An aspartate in an exposed loop stands out at this site on the TGS domain of threonine--tRNA ligase from Delftia acidovorans: side chains from two helices of a 90-residue minibinder gather around it. All structures here are modeled, so every effect on binding is a prediction and not a measurement.

Target sequence: MIHITLPDGSQREYPGPVTVAEVAASIGTGLAKAALAGKVGTGDDAKVVDTSFVINKDMPLSIVT

Starting binder: MSEAEADRIFRKMVRFMAEQGLDDEPTAFYLLLVRLMSGGGDISPEDRREFDRIVALDDPSDADLRRLVAIQRRANARHRARIAAARRAS

This is the structural model for those sequences.
Amino acid sequence: MIHITLPDGSQREYPGPVTVAEVAASIGTGLAKAALAGKVGTGDDAKVVDTSFVINKDMPLSIVT
Amino acid sequence: MSEAEADRIFRKMVRFMAEQGLDDEPTAFYLLLVRLMSGGGDISPEDRREFDRIVALDDPSDADLRRLVAIQRRANARHRARIAAARRAS
Repeated sequence: MIHITLPDGSQREYPGPVTVAEVAASIGTGLAKAALAGKVGTGDDAKVVDTSFVINKDMPLSIVT
Repeated sequence: MSEAEADRIFRKMVRFMAEQGLDDEPTAFYLLLVRLMSGGGDISPEDRREFDRIVALDDPSDADLRRLVAIQRRANARHRARIAAARRAS
């Protein structure tokens, strides 16, 4: 299980690797349509990635619109 | 709140947040909208009244949209605290 932490503190669980786009779609279609990128990680280790980026471990994610 | 209302205000907030350099807050705002559509939200009655007032406006001002940013931050802080309390109780 992969645990993705969202900006409101909630977590979503996924059975395996998942793209930024797929996470956005699981939250809602409005967010999926607006998504341009994902911000993964925390602090100085945070990076902006393409919506096709595969998340393969537990990490925080924010959708960039 | 209805899905149509949520979509409409989300589009305005995405545009406003981009203009204000708040590129990573639209997800936090959208998560609040999801919670409000489900009947919850962790939002004070005062903030909910102000939220509803602004959502009903045809053309909310920049000041109104700034108020929504502040409301979102407060509601999400309350939500994080609820999650933390639930974890301690388990």

That aspartate is target Asp8. The binder meets it with Leu31 and Arg35 from helix 2, and Asn76, His79 and Arg80 from helix 4. The start of helix 2 lies against target residues Ser62 to Thr65, while binder Phe10 and Tyr30 cover the target helix around Gly30.

## Design 1: P26T

P26T and its predicted consequence for complex formation: a large loss. Binder Pro26, early in helix 2, rests against target Thr65. With threonine, the model finds no reliable placement for the binder, so no new contacts can explain the loss. The starting design stays.

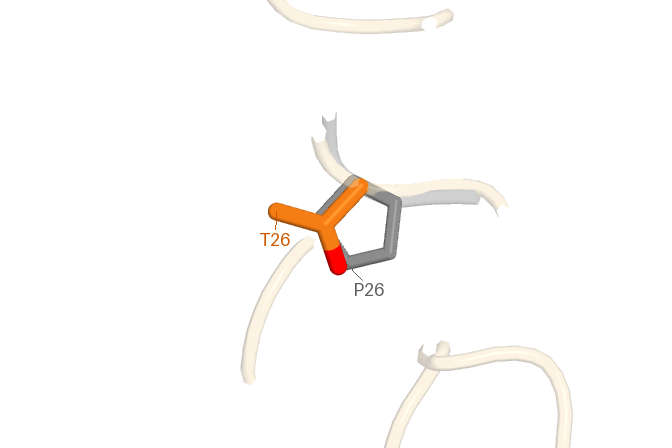
P26T, with the old binder overlaid on the new pose, the old side chain gray and the new one orange; target residues, blue in close-ups, are too distant to appear. These views use one predicted model apiece and draw its polar contacts as dashes; some don't hold up in repeat predictions, and the text doesn't count them.

## Design 2: A28G/V34E

A28G/V34E renders the binder more potent in the model. Binder position 28 only grazes target Pro7, before and after. Binder Val34 just reaches target Ile27, whereas Glu34 forms a salt bridge with target Arg12. Binder Asp23 also engages target Val64 and Thr65. The charge pair is a plausible cause, though neither mutation is tested alone. This becomes the best design so far.

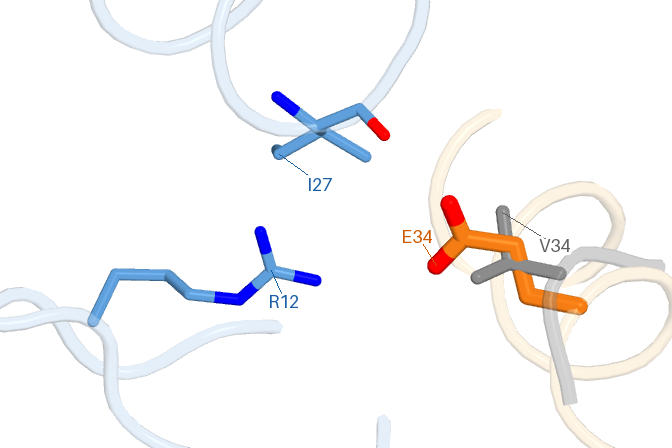
V34E with target Arg12 and Ile27.

## Design 3: D23P/D24E

Once D23P/D24E is made, the predicted interaction is undermined. Binder Pro23 keeps the contacts with target Val64 and Thr65 and adds a backbone hydrogen bond. The longer Glu24 retains the salt bridge to target Lys39 but shifts its packing to target Ser62, which binder Thr27 no longer leans on. Either mutation could be responsible, and neither is kept.

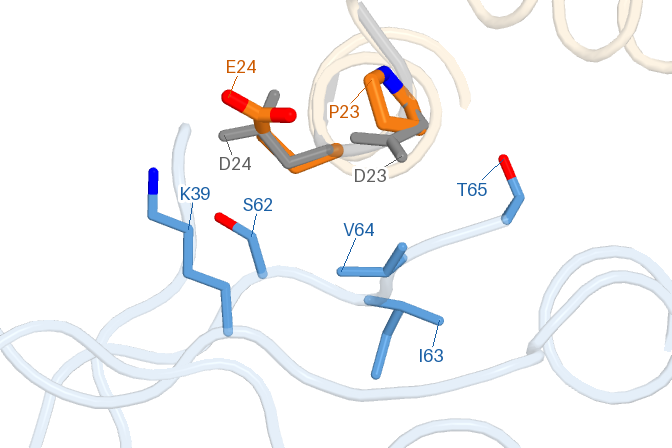
D23P/D24E with target Lys39 and Ser62 to Thr65.

## Design 4: D23P

In the model, the D23P variant probably binds less strongly than the best design so far. Proline preserves the contacts with target Val64 and Thr65 and adds a backbone hydrogen bond to the latter. Further contacts appear elsewhere, so the interface does not explain the apparent decline. Binder Asp23 stays.

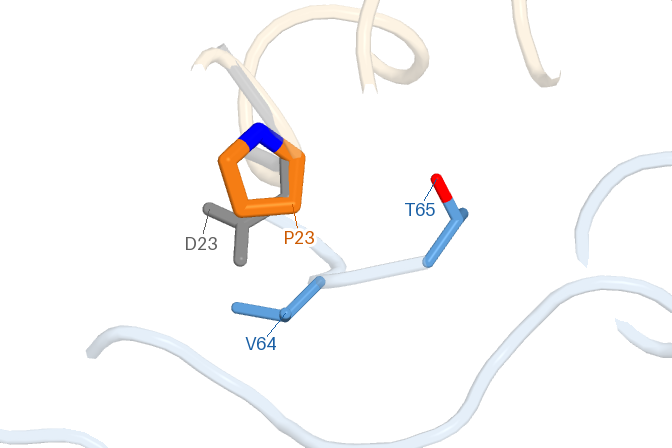
D23P beside target Val64 and Thr65.

## Design 5: E34M

Introduced into the binder, E34M severely compromises the computed affinity. Methionine is long and flexible like glutamate, but has no charge to pair with target Arg12, and no dependable pose emerges. This suggests that an acid suits this part of helix 2, and Glu34 is retained.

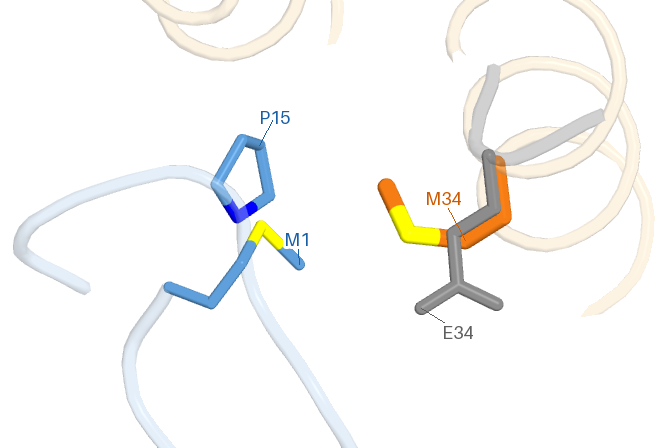
E34M, with the old binder overlaid on the new pose, and target Met1 and Pro15.

## Design 6: D23G/Y30E

For D23G/Y30E, the predicted consequence is probably a loss. Binder Gly23 still hydrogen-bonds to target Thr65 but has no side chain to lay on Val64. The ring of binder Tyr30 covers target Ile27, Gly28, Gly30 and Leu31, a largely nonpolar patch that Glu30 hardly reaches. The salt bridge to target Arg12 also disappears. Lost packing at either position may contribute, and the pair is dropped.

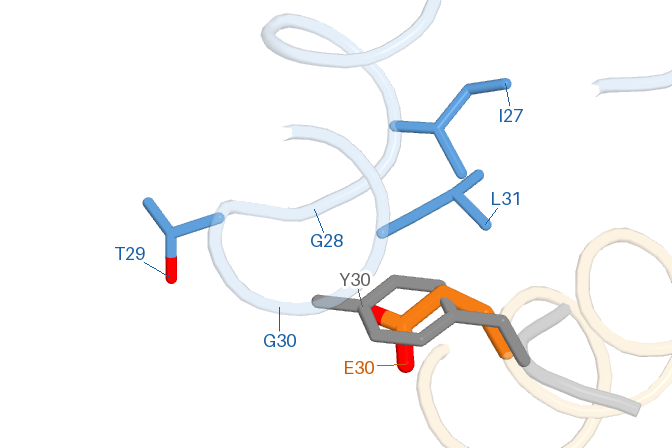
Y30E with target residues Ile27 to Leu31.

## Design 7: D24N

D24N is predicted to render the binder less potent. Binder Asp24 lies against target Lys39 and forms a salt bridge with it. Asparagine, similar in size but neutral, only brushes target Lys39, Ser62 and Ile63. The close match in shape points to charge as the useful property, and Asp24 stays.

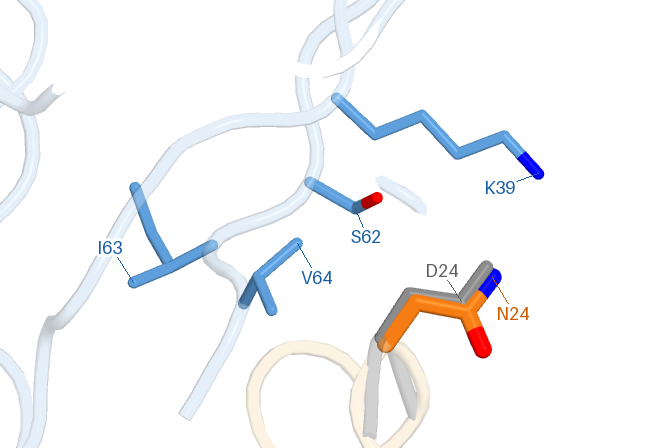
D24N with target Lys39, Ser62, Ile63 and Val64.

## Design 8: P26H

Once P26H is made, the modeled interaction is badly undermined. Binder Pro26 sits against target Thr65, but the histidine variant cannot be placed with confidence. The larger ring may fit poorly, or the start of the helix may miss proline's rigidity; an uncertain pose cannot settle this. The mutation is not kept.

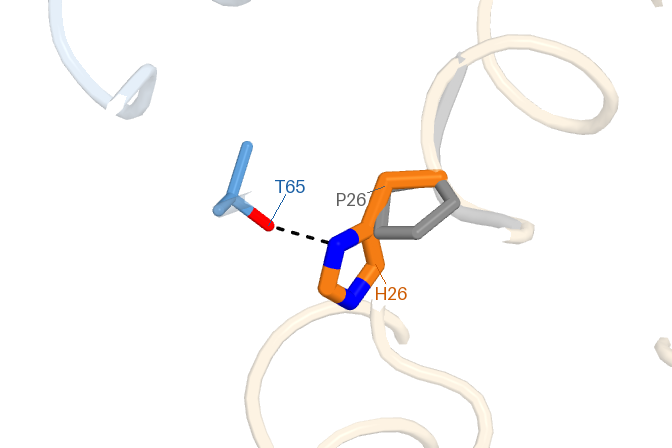
P26H with target Thr65.

## Design 9: H79N

The H79N variant is expected to bind about as strongly as the best design so far. On helix 4, the packing of His79 against target Asp8 gives way to a hydrogen bond from Asn79 to that residue's backbone. Binder Phe10 gains contact with target Ala34, while binder Glu34 loses its salt bridge. These changes may offset one another. His79 stays.

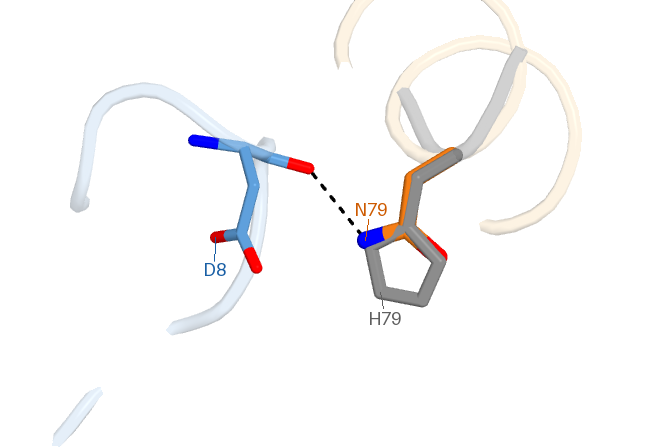
H79N beside target Asp8.

## Design 10: D23E/T27D

Introduced together, D23E/T27D improves the predicted affinity. Binder Glu23 keeps the contacts with target Val64 and Thr65 and adds a backbone hydrogen bond to Thr65. Like threonine, binder Asp27 touches target Pro7 and Ser62 and bonds to the Ile63 backbone. It also hydrogen-bonds to Ser62 and nestles against target Leu31 and Ile63. The richer network may explain the gain, but the credit cannot be divided. This is now the best design so far.

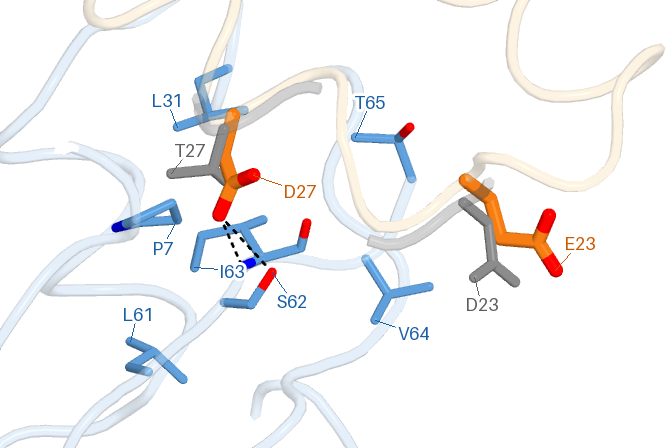
D23E/T27D with target Pro7, Leu31 and Leu61 to Thr65.

## Design 11: E23P

E23P and its computed consequence for complex formation: a loss. Binder Pro23 makes the same contacts with target Val64 and Thr65 as glutamate, so these offer no explanation. Every proline variant here has leaned the same way, which hints at a cost from backbone restriction or the missing charge. Glu23 stays.

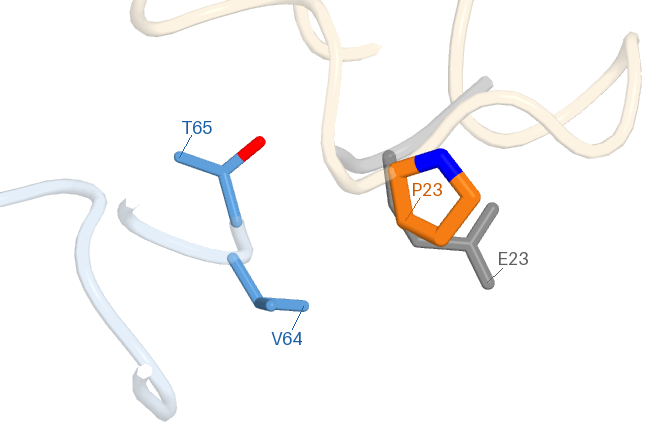
E23P beside target Val64 and Thr65.

## Design 12: D27T/S38E

D27T/S38E renders the binder less potent in the prediction. Binder Thr27 holds the backbone of target Ile63 but gives up the hydrogen bond to Ser62 and the packing against target Leu31 and Ile63. Binder Asp24 also loses its backbone bond to Ser62. Position 38 has no lasting target contact with either side chain, though an added charge could act indirectly. Neither mutation is carried forward.

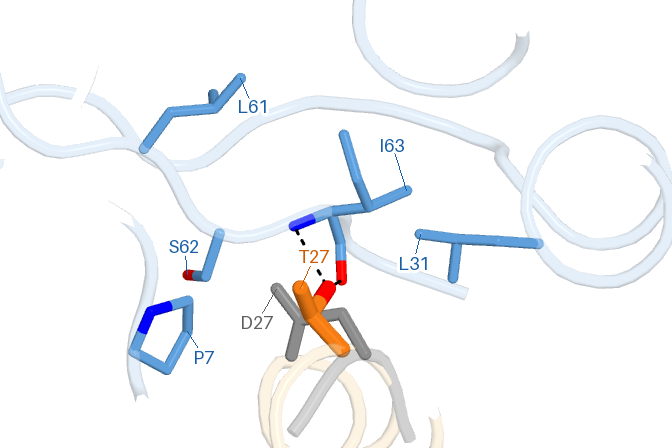
D27T with target Pro7, Leu31, Ser62 and Ile63.

## Design 13: L31M/H79R

Once L31M/H79R is made, the predicted interaction is greatly weakened. Binder Met31 keeps leucine's contacts with target Leu6 and Asp8 and adds Pro7. Binder Arg79 replaces a hydrogen bond to the Asp8 backbone with packing and a salt bridge, while binder Glu34 loses its bridge to target Arg12. That bridge also vanishes in design 9 without a penalty, so crowding around the loop may matter too. The pair is dropped.

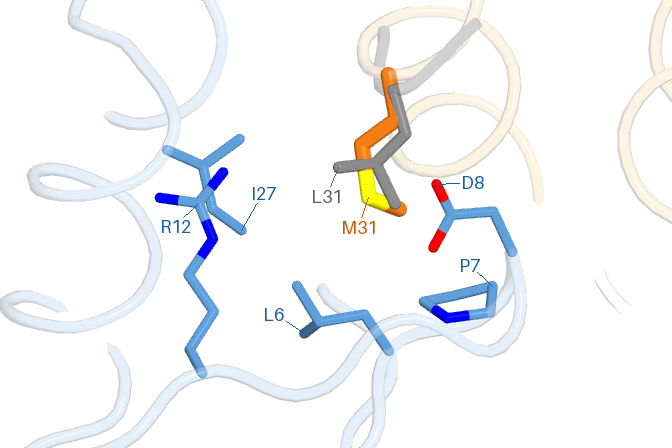
L31M with target Leu6, Pro7, Asp8, Arg12 and Ile27.

## Design 14: D27W/E34V

The D27W/E34V variant is predicted to bind far less strongly than the best design so far, and it has no trustworthy pose. Tryptophan puts a bulky ring where binder Asp27 fits closely against target Ser62 and Ile63, and valine removes the charge facing target Arg12. Either could be damaging, and neither is kept.

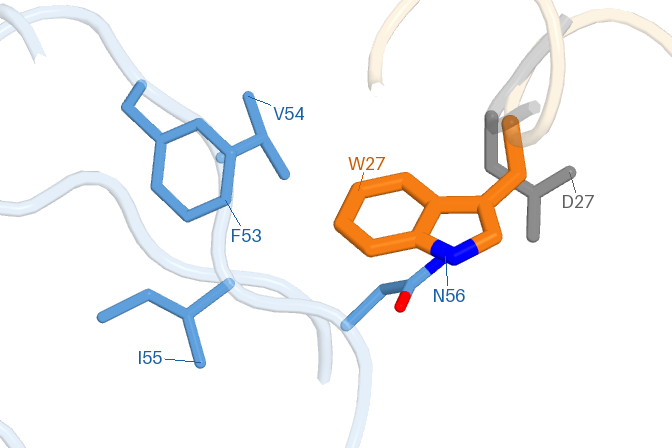
D27W, with the old binder overlaid on the new pose, and target Phe53 to Asn56.

## Design 15: P26T

Introduced into the current binder, P26T improves the computed affinity. Thr26 rests on target Thr65 as proline does and adds a hydrogen bond that proline's side chain cannot make, while binder Glu23 gives up one of its bonds to Thr65. The same mutation is a large loss in design 1. The binder has since changed at positions 23, 27, 28 and 34, so threonine's value apparently depends on one or more of them. This becomes the best design so far.

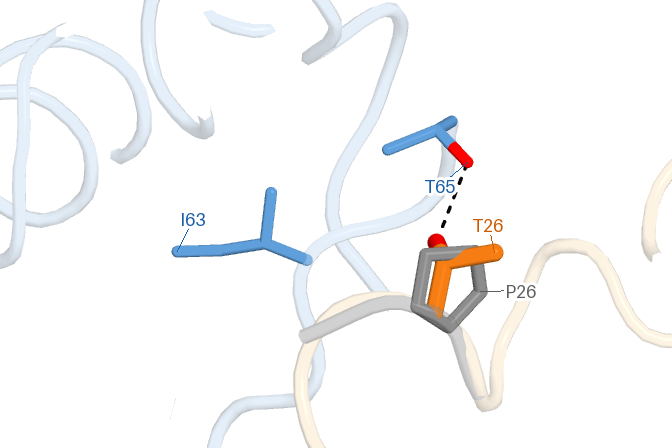
P26T with target Ile63 and Thr65.

## Design 16: D27T

D27T and its predicted consequence for complex formation: a gain. Binder Thr27 keeps only the contact with target Pro7 and the bond to the Ile63 backbone. Elsewhere, binder His79 bonds to the target Asp8 backbone, and binder Phe10 leaves target Ala34.

These contacts do not readily explain the gain, though a neutral side chain may be cheaper to bury. In design 12, D27T comes with Pro26 and Glu38, and either difference could account for the opposite outcome. Thr27 is carried forward in the best design so far.

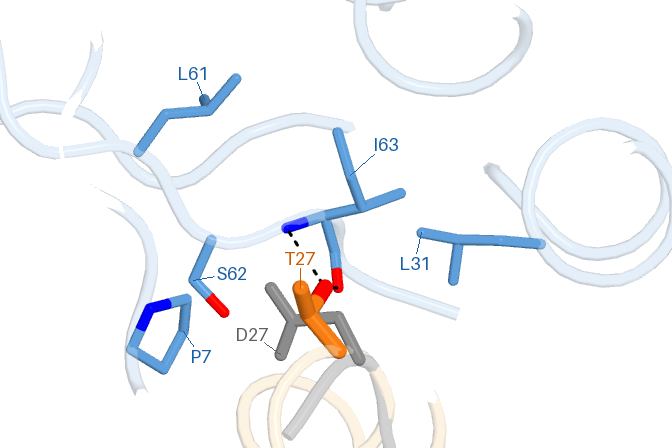
D27T with target Pro7, Leu31 and Leu61 to Ile63.

## Design 17: N76V

N76V renders the binder neither clearly more nor less potent in the model. Asparagine and valine both lie against target Asp8, suggesting that this helix 4 position supplies contact without needing an amide. Binder His79 loses a hydrogen bond to the Asp8 backbone as binder Arg80 gains one. Asn76 stays.

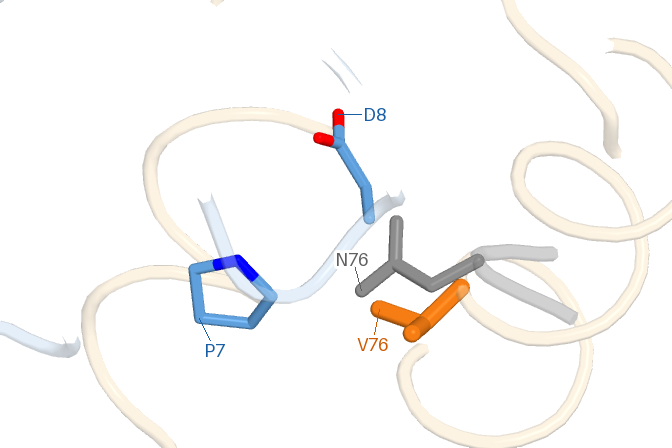
N76V with target Pro7 and Asp8.

## Design 18: R80K

Once R80K is made, the predicted interaction is roughly preserved. Binder Lys80 keeps the positive charge and the packing against target Asp8 and Gly9. Arginine's hydrogen bond to the target Pro7 backbone is lost, as is the bond from binder His79 to Asp8, so neither seems essential. Arg80 stays.

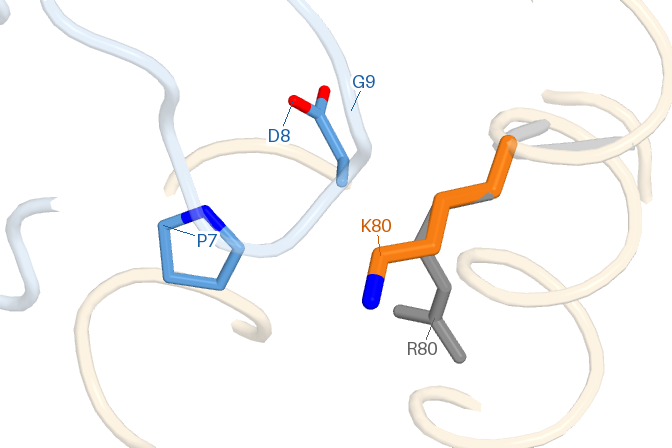
R80K with target Pro7, Asp8 and Gly9.

## The resulting binder

Design 16 is the best overall. It differs from the start by D23E/P26T/A28G/V34E and is predicted to bind far better, with a confidently modeled interface.

Final sequence: MSEAEADRIFRKMVRFMAEQGLEDETTGFYLLLERLMSGGGDISPEDRREFDRIVALDDPSDADLRRLVAIQRRANARHRARIAAARRAS

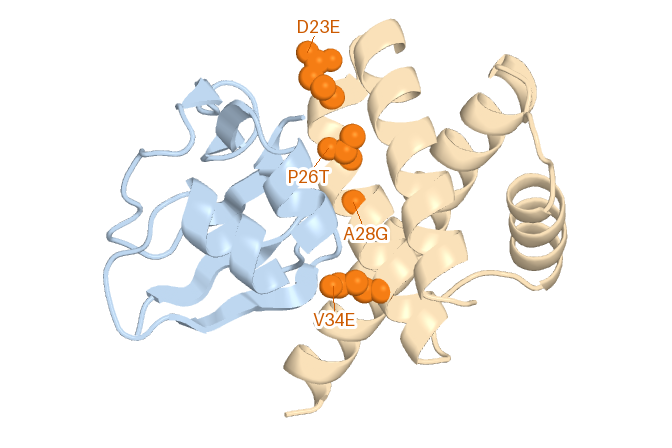
The whole final complex, with the target pale blue, the binder pale orange and side chains that differ from the start as orange spheres.

## What this target wants

The predictions favor a binder whose helix 2 carries most of the interface, with an acid toward each end: Asp24 for target Lys39 and Glu34 for target Arg12. Between them, small polar side chains suit the target's last few residues. Binder Thr27 bonds to the backbone of target Ile63, and Thr26 to target Thr65, although the preference at both positions appears to depend on the rest of the binder. Binder Glu23 adds packing on target Val64 and a backbone pairing with Thr65.

The favored models also keep aromatic binder Phe10 and Tyr30 over the target helix, and binder Leu31 and Arg35 at target Asp8, the arginine forming a salt bridge. None of these four is tested alone. Helix 4 covers the same loop and tolerates Val76, Asn79 or Lys80 individually.

The predictions disfavor removing the charge at binder position 24 or 34, proline at 23 and, in the one background tried, histidine at 26. D27W/E34V, L31M/H79R, D27T/S38E and probably D23G/Y30E are disfavored as pairs.